Mutating a nanobody against a Dehalococcoidia universal stress protein

The starting design was a 123-residue nanobody with this sequence: QVQLVESGGGLVQAGGSLRLSCAASGFTSSIIYMGWYRQAPGKEREFVAAILWSGGSTYYADSVKGRFTISRDNAKNTVYLQMNSLKPEDTAVYYCAVLRLPPSVKFEFSRYWGQGTQVTVSS

Its target was a universal stress protein from a Dehalococcoidia bacterium: MYRSILVPLDSTPEAERALPHVRTLQAAVGGQVTLLLVAESAETTLAAVAEMFGASGSVRAAIERENTLEAVGQAYLRNVRDDVGKPGWRLLVAEGNPAEAIAEEAVRGGHDLVVMASHARRGLGRLLFGSVADEVIRRGRVPTLVVPDEDDEEE

Here is the predicted structure of the unmutated complex.
Amino acid sequence: MYRSILVPLDSTPEAERALPHVRTLQAAVGGQVTLLLVAESAETTLAAVAEMFGASGSVRAAIERENTLEAVGQAYLRNVRDDVGKPGWRLLVAEGNPAEAIAEEAVRGGHDLVVMASHARRGLGRLLFGSVADEVIRRGRVPTLVVPDEDDEEE
Amino acid sequence: QVQLVESGGGLVQAGGSLRLSCAASGFTSSIIYMGWYRQAPGKEREFVAAILWSGGSTYYADSVKGRFTISRDNAKNTVYLQMNSLKPEDTAVYYCAVLRLPPSVKFEFSRYWGQGTQVTVSS
Repeated sequence: MYRSILVPLDSTPEAERALPHVRTLQAAVGGQVTLLLVAESAETTLAAVAEMFGASGSVRAAIERENTLEAVGQAYLRNVRDDVGKPGWRLLVAEGNPAEAIAEEAVRGGHDLVVMASHARRGLGRLLFGSVADEVIRRGRVPTLVVPDEDDEEE
Repeated sequence: QVQLVESGGGLVQAGGSLRLSCAASGFTSSIIYMGWYRQAPGKEREFVAAILWSGGSTYYADSVKGRFTISRDNAKNTVYLQMNSLKPEDTAVYYCAVLRLPPSVKFEFSRYWGQGTQVTVSS
């Protein structure tokens, strides 16, 4: 019985396609849900936020002081929880290699199911979750439900 | 796609107030910030204010700090800019923008702009 479900996300609509399945599973078995955002680099994420504002002077200083990877990632995950989740969903932000972070959290956090999307995009997008899902499965630590993208069949 | 519709612009005397609205549709959960930019004739578009969509942290350009207030209404998917103590230098086309968290190391943010709303401050 799946009592602790880990849901990796990457801020894309493609990864978020897993969420309807998570809601159905949670309704069926009453398990806990944990959303996990893995960012590959805190430094580059925060630099991109500052550049996005066109920031200089005091605005840049405020952004750099007030925005951490944790703060920005938590804000994203709260948006997801508010939009499609439930108040009791837990939110985690990690930095590092996505497949490694997901596999390690699944074990360390005592999760008994991973639910994630697999986007078989030709080109750049494939690396984020196509290869990530394969790596999570190959590590073989926790049952993994992979939600395919029906549009991927069209290549 | 996210679509943005601004309203609330107009002509106002110096020292007066206006409230701009931006209603978003097609909004996705990956949007992290909404904000306002402005462009005066012959000048580049500049940052005015932004709000973190969840949690509500706000940021302001130095030229408007203390006079402008950004806020949001999640139920209406709407962001507001309350503009007080307006000056002729605030005359510009005001644009609503949404800013998304990038999913990868390249951090190419997607920005969506509205059509803009004219604010004219007479002396």

All structures and binding effects described here were computed, not measured. Numbering runs sequentially along each chain, without an antibody scheme.

The nanobody sat on a mostly helical surface. Its Y33, F47, A50 and L99 gathered around a hydrophobic patch formed by target M52 and F53. CDR1 also lay against target Y76, N79 and V80, while CDR3 reached the target loop carrying S11 and T12.

I32F, in CDR1, was predicted to be damaging. The isoleucine had rested against target Y76, and the variant gave no reliable pose. The ring may have been too bulky for that spot. I32 stayed.

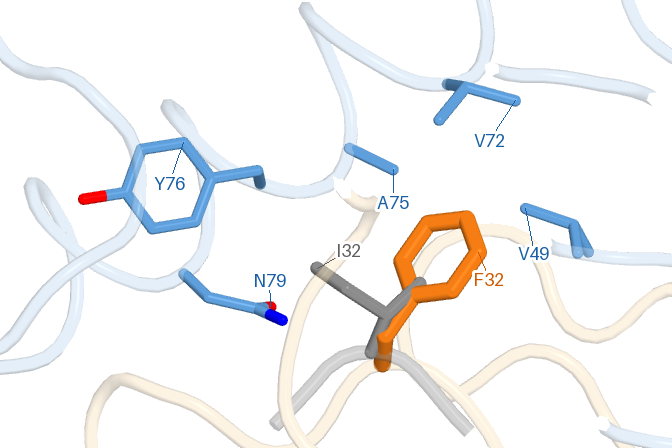
I32F near target V49, V72, A75, Y76 and N79, with the old side chain gray, the new one orange and target residues blue. Only one of the repeated predictions is pictured each time, with dashes for its possible hydrogen bonds; the discussion ignores those that don't recur across predictions.

With Y33E, computed binding went down. This CDR1 tyrosine had touched target M52 and F53 and hydrogen-bonded to N67. The glutamate could not be placed with confidence, but a charge would probably suit that greasy patch poorly.

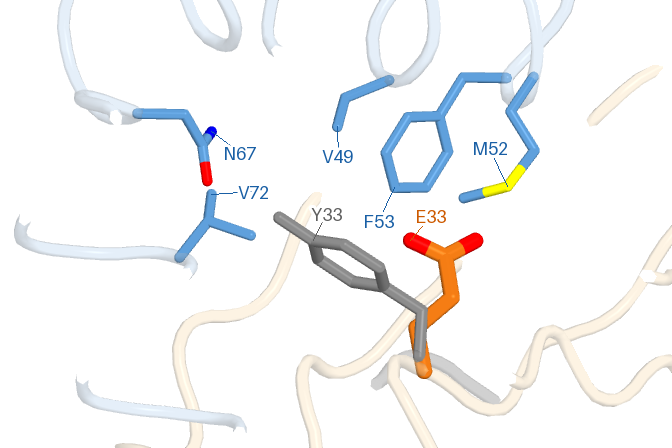
Y33E laid onto the earlier pose, with target V49, M52, F53, N67 and V72.

S29M, also in CDR1, weakened the modelled interaction. The small serine had sat against target V80. Methionine may have been too long, though the pose was too uncertain to tell.

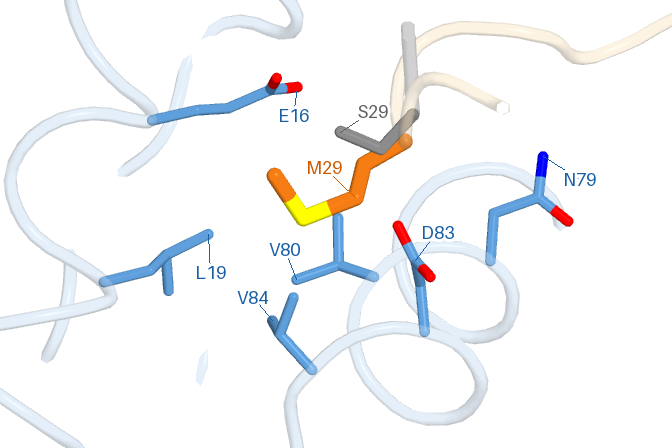
S29M among target E16, N79, V80 and D83.

I32E was predicted to diminish binding, and no dependable pose emerged. Since both an aromatic and an acidic replacement had fared worse, the contact with target Y76 seemed to prefer a compact aliphatic side chain.

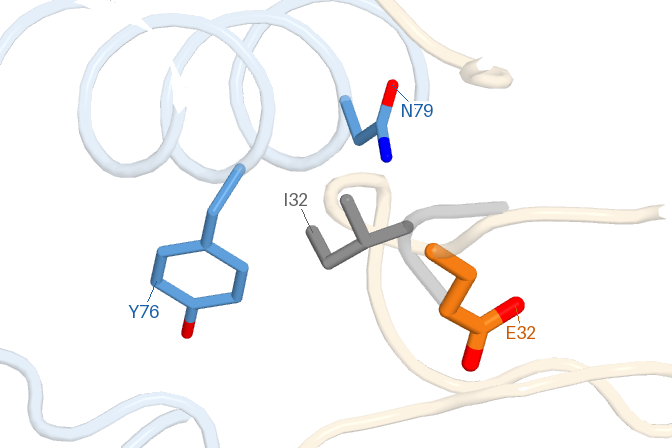
I32E laid onto the earlier pose, beside target Y76 and N79.

P103S, in CDR3, was predicted to be tolerated, with binding about unchanged. Proline had leaned on target T12, whereas serine only grazed D10, S11 and T12, and binder Y33 lost contact with target M52. The proline appeared dispensable, but the starting sequence remained the best design so far.

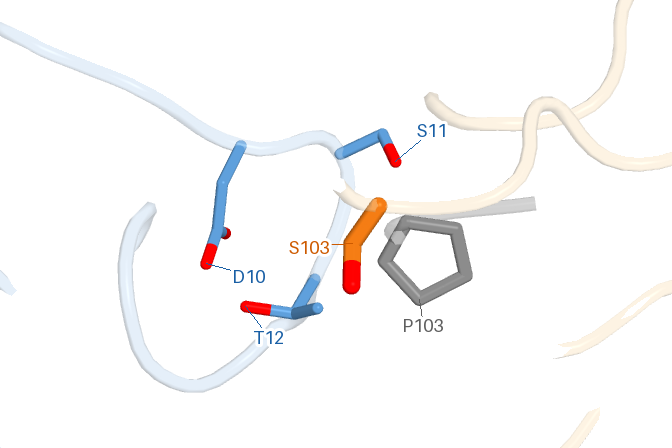
P103S beside target D10, S11 and T12.

L101S sent computed binding sharply down. This CDR3 leucine had touched both target S11 and Y76, with a hydrogen bond from its backbone to S11. The variant had no trustworthy pose; serine was presumably too small and polar to bridge loop and helix.

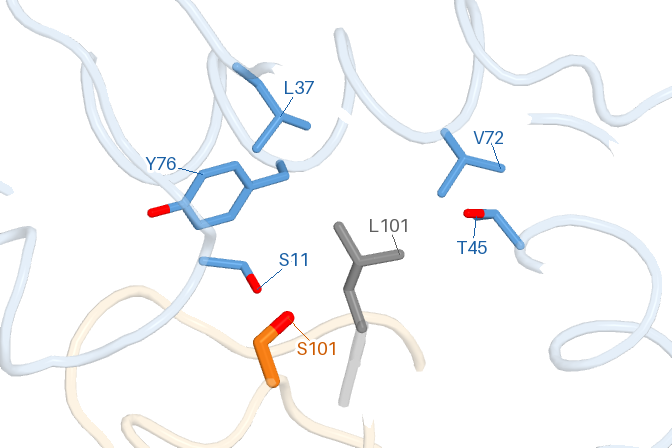
L101S laid onto the earlier pose, with target S11, L37, T45, V72 and Y76.

S104G was predicted to boost binding. The serine had made no lasting contact, but glycine formed backbone-to-backbone hydrogen bonds with target D10 and E40, and binder K106 came against E40. Glycine's conformational freedom probably let CDR3 approach more closely. This became the best design so far.

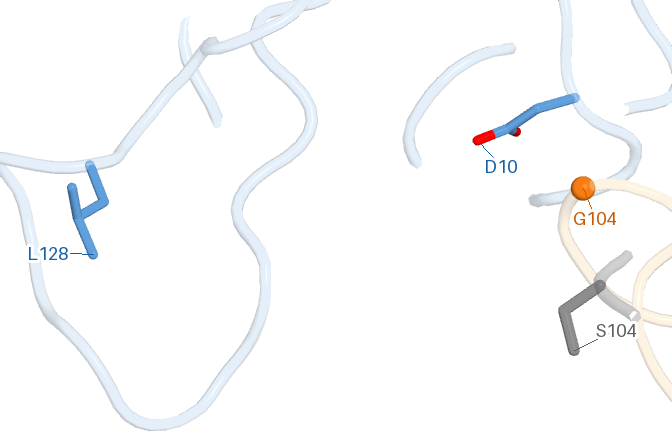
S104G with target D10 and L128.

On that background, L101P made the modelled interaction much weaker. Leucine's contacts with target S11 and Y76 gave way to an unreliable pose. Proline restricts the backbone and, like serine, lacks leucine's nonpolar reach, which may explain both losses.

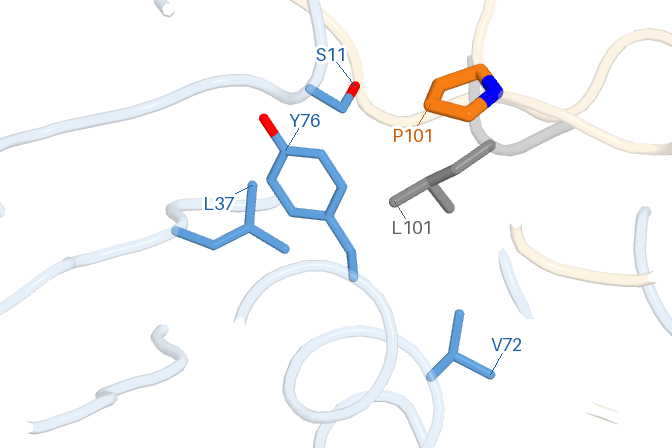
L101P near target S11, L37, V72 and Y76.

Y33N was predicted to be severely damaging. In the best design so far, the tyrosine lay against target V49 and F53 and hydrogen-bonded to N67. Asparagine's placement was uncertain. It can form hydrogen bonds, but probably could not replace the ring's length and surface.

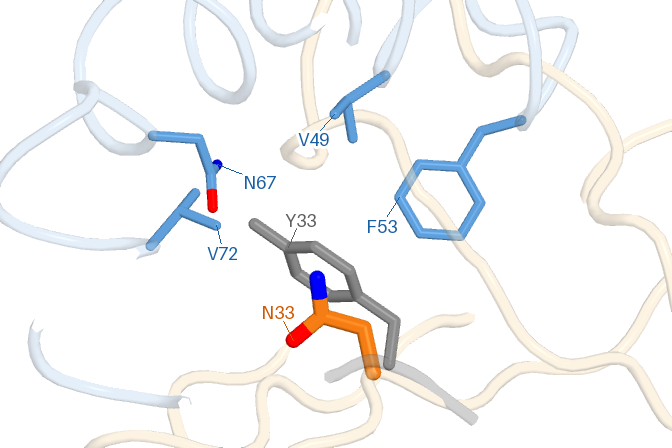
Y33N laid onto the earlier pose, with target V49, F53, N67 and V72.

With S29P+P103V+F107G, computed binding went up. P29 kept serine's contacts with target Y76, N79 and V80, including the backbone hydrogen bond to N79, and added E16. In CDR3, V103 met target T12 as proline had, while position 107 only brushed the target before and after. Proline may have steadied CDR1 and glycine relaxed CDR3, but no single mutation could be credited. All three were carried forward with S104G.

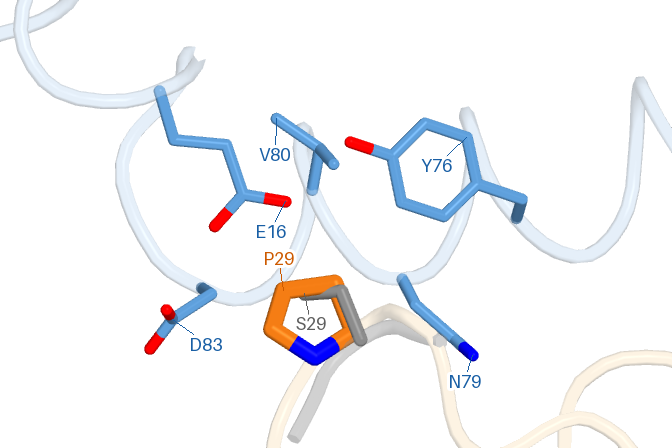
S29P among target E16, Y76, N79, V80 and D83.

Y33L was predicted to diminish binding greatly. Leucine still touched target F53 and exchanged V49 for M52, but made no hydrogen bond to N67. Binder I32 gained contact with target V72, while binder S54 lost its hydrogen bond to target R78. Hydrophobicity alone appeared insufficient at position 33.

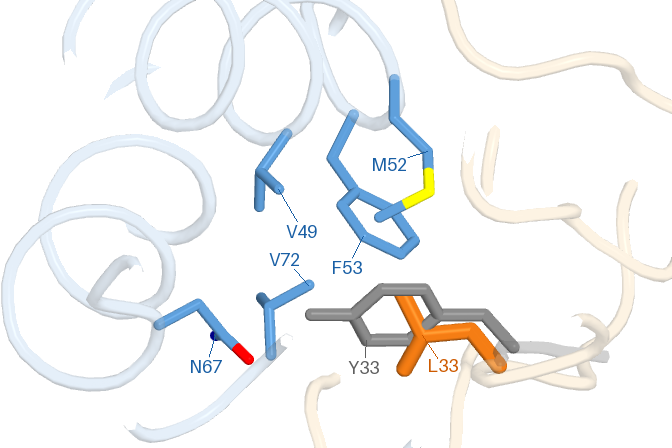
Y33L with target V49, M52, F53, N67 and V72.

For Y33P+S54K+V103I, computed binding fell steeply. Of tyrosine's partners, P33 kept only target F53. In CDR2, K54 gave up serine's hydrogen bonds to target A75 and R78 and merely skimmed N79, perhaps repelled by the arginine. I103 left target T12 for S11 and L37, with a backbone hydrogen bond to S11. The pose shifted, giving binder L52 and W53 new contacts but taking P29 off target Y76 and N79. Losing Y33 was a plausible cause, though it was not isolated here. None of these mutations was kept.

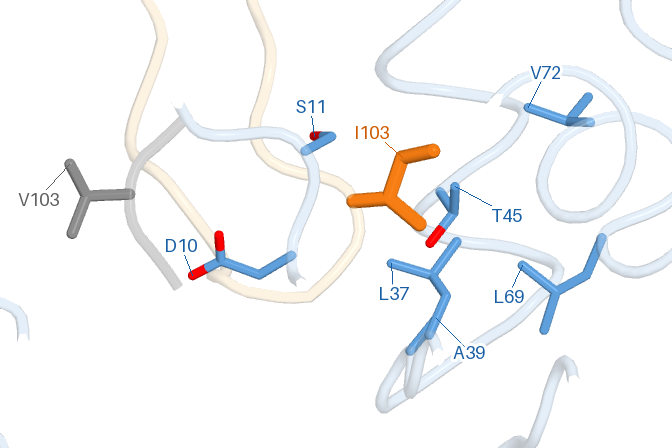
V103I, with the old binder laid onto the new pose, near target D10, S11, L37 and T45.

Y59G, in CDR2, left the modelled interaction far weaker. Tyrosine had rested on target I63, and glycine made no stable contact. New contacts from binder Y37 to target F53 and from binder R111 to target M52 apparently could not make up for the missing side chain.

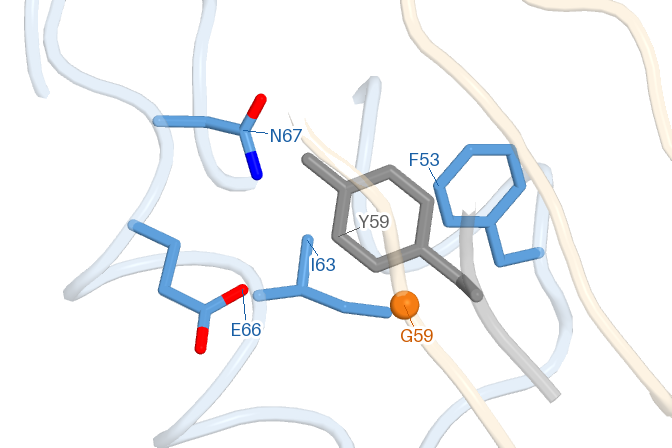
Y59G near target F53, I63, E66 and N67.

F109W, in CDR3, was predicted to be advantageous. Tryptophan retained phenylalanine's contacts with target T45 and V49 and extended to M52 and V72, while binder R111 gained a hydrogen bond to the M52 backbone. The larger ring probably covered this nonpolar surface more fully. The mutation joined the best design so far.

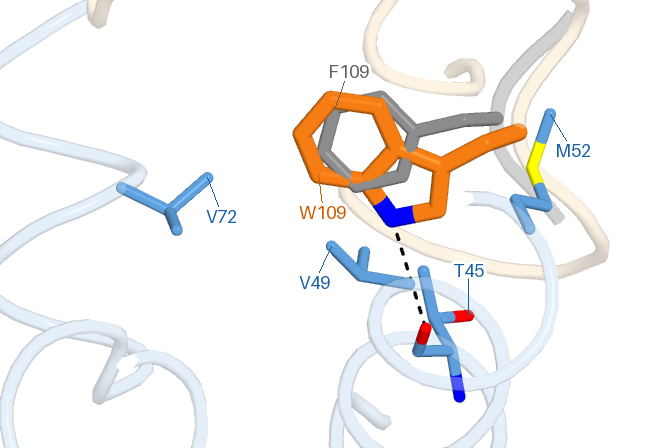
F109W among target T45, V49, M52 and V72.

R100K strengthened the modelled interaction and was kept. Neither side chain at this CDR3 position held a steady contact with the target. Elsewhere, binder Y59 lost a hydrogen bond to target N67, and binder G104 and K106 lost their links to target E40. The contacts did not explain the gain.

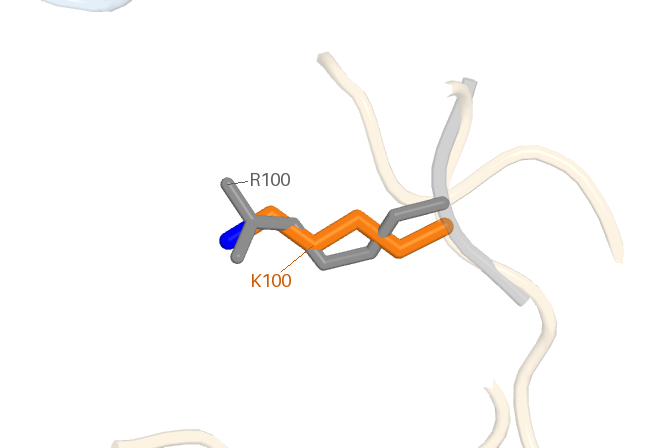
R100K, with no target residue close enough to be drawn.

The best design overall was S29P+R100K+P103V+S104G+F107G+F109W, with a confidently modelled interface and predicted binding far better than at the start. Its sequence was: QVQLVESGGGLVQAGGSLRLSCAASGFTPSIIYMGWYRQAPGKEREFVAAILWSGGSTYYADSVKGRFTISRDNAKNTVYLQMNSLKPEDTAVYYCAVLKLPVGVKGEWSRYWGQGTQVTVSS

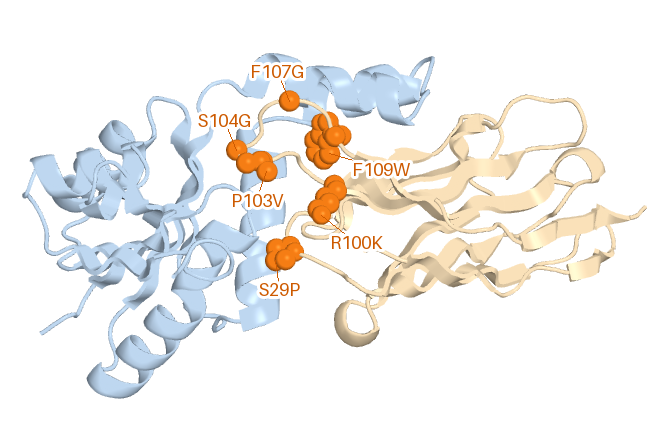
The whole final complex, with the target pale blue, the binder pale orange and side chains that differ from the start as orange spheres.

Taken together, the predictions favored a binder that surrounded target V49, M52 and F53 with large hydrophobic side chains, including Y33, Y37, F47, L99 and W109. Position 33 called for tyrosine, probably because it paired a broad ring with a hydrogen bond to target N67, and tryptophan was preferred to phenylalanine at 109. The models also favored aliphatic I32 and L101 against target Y76, tyrosine at 59 against target I63, and glycine at 104 for backbone pairing with target D10. Binder P29, V103 and G107 were supported only as a group, and K100 without a structural explanation. The predictions argued against shrinking Y59, putting serine or proline at 101, using phenylalanine or glutamate at 32, placing methionine at 29, or trading Y33 for a smaller side chain, whether charged, polar or aliphatic.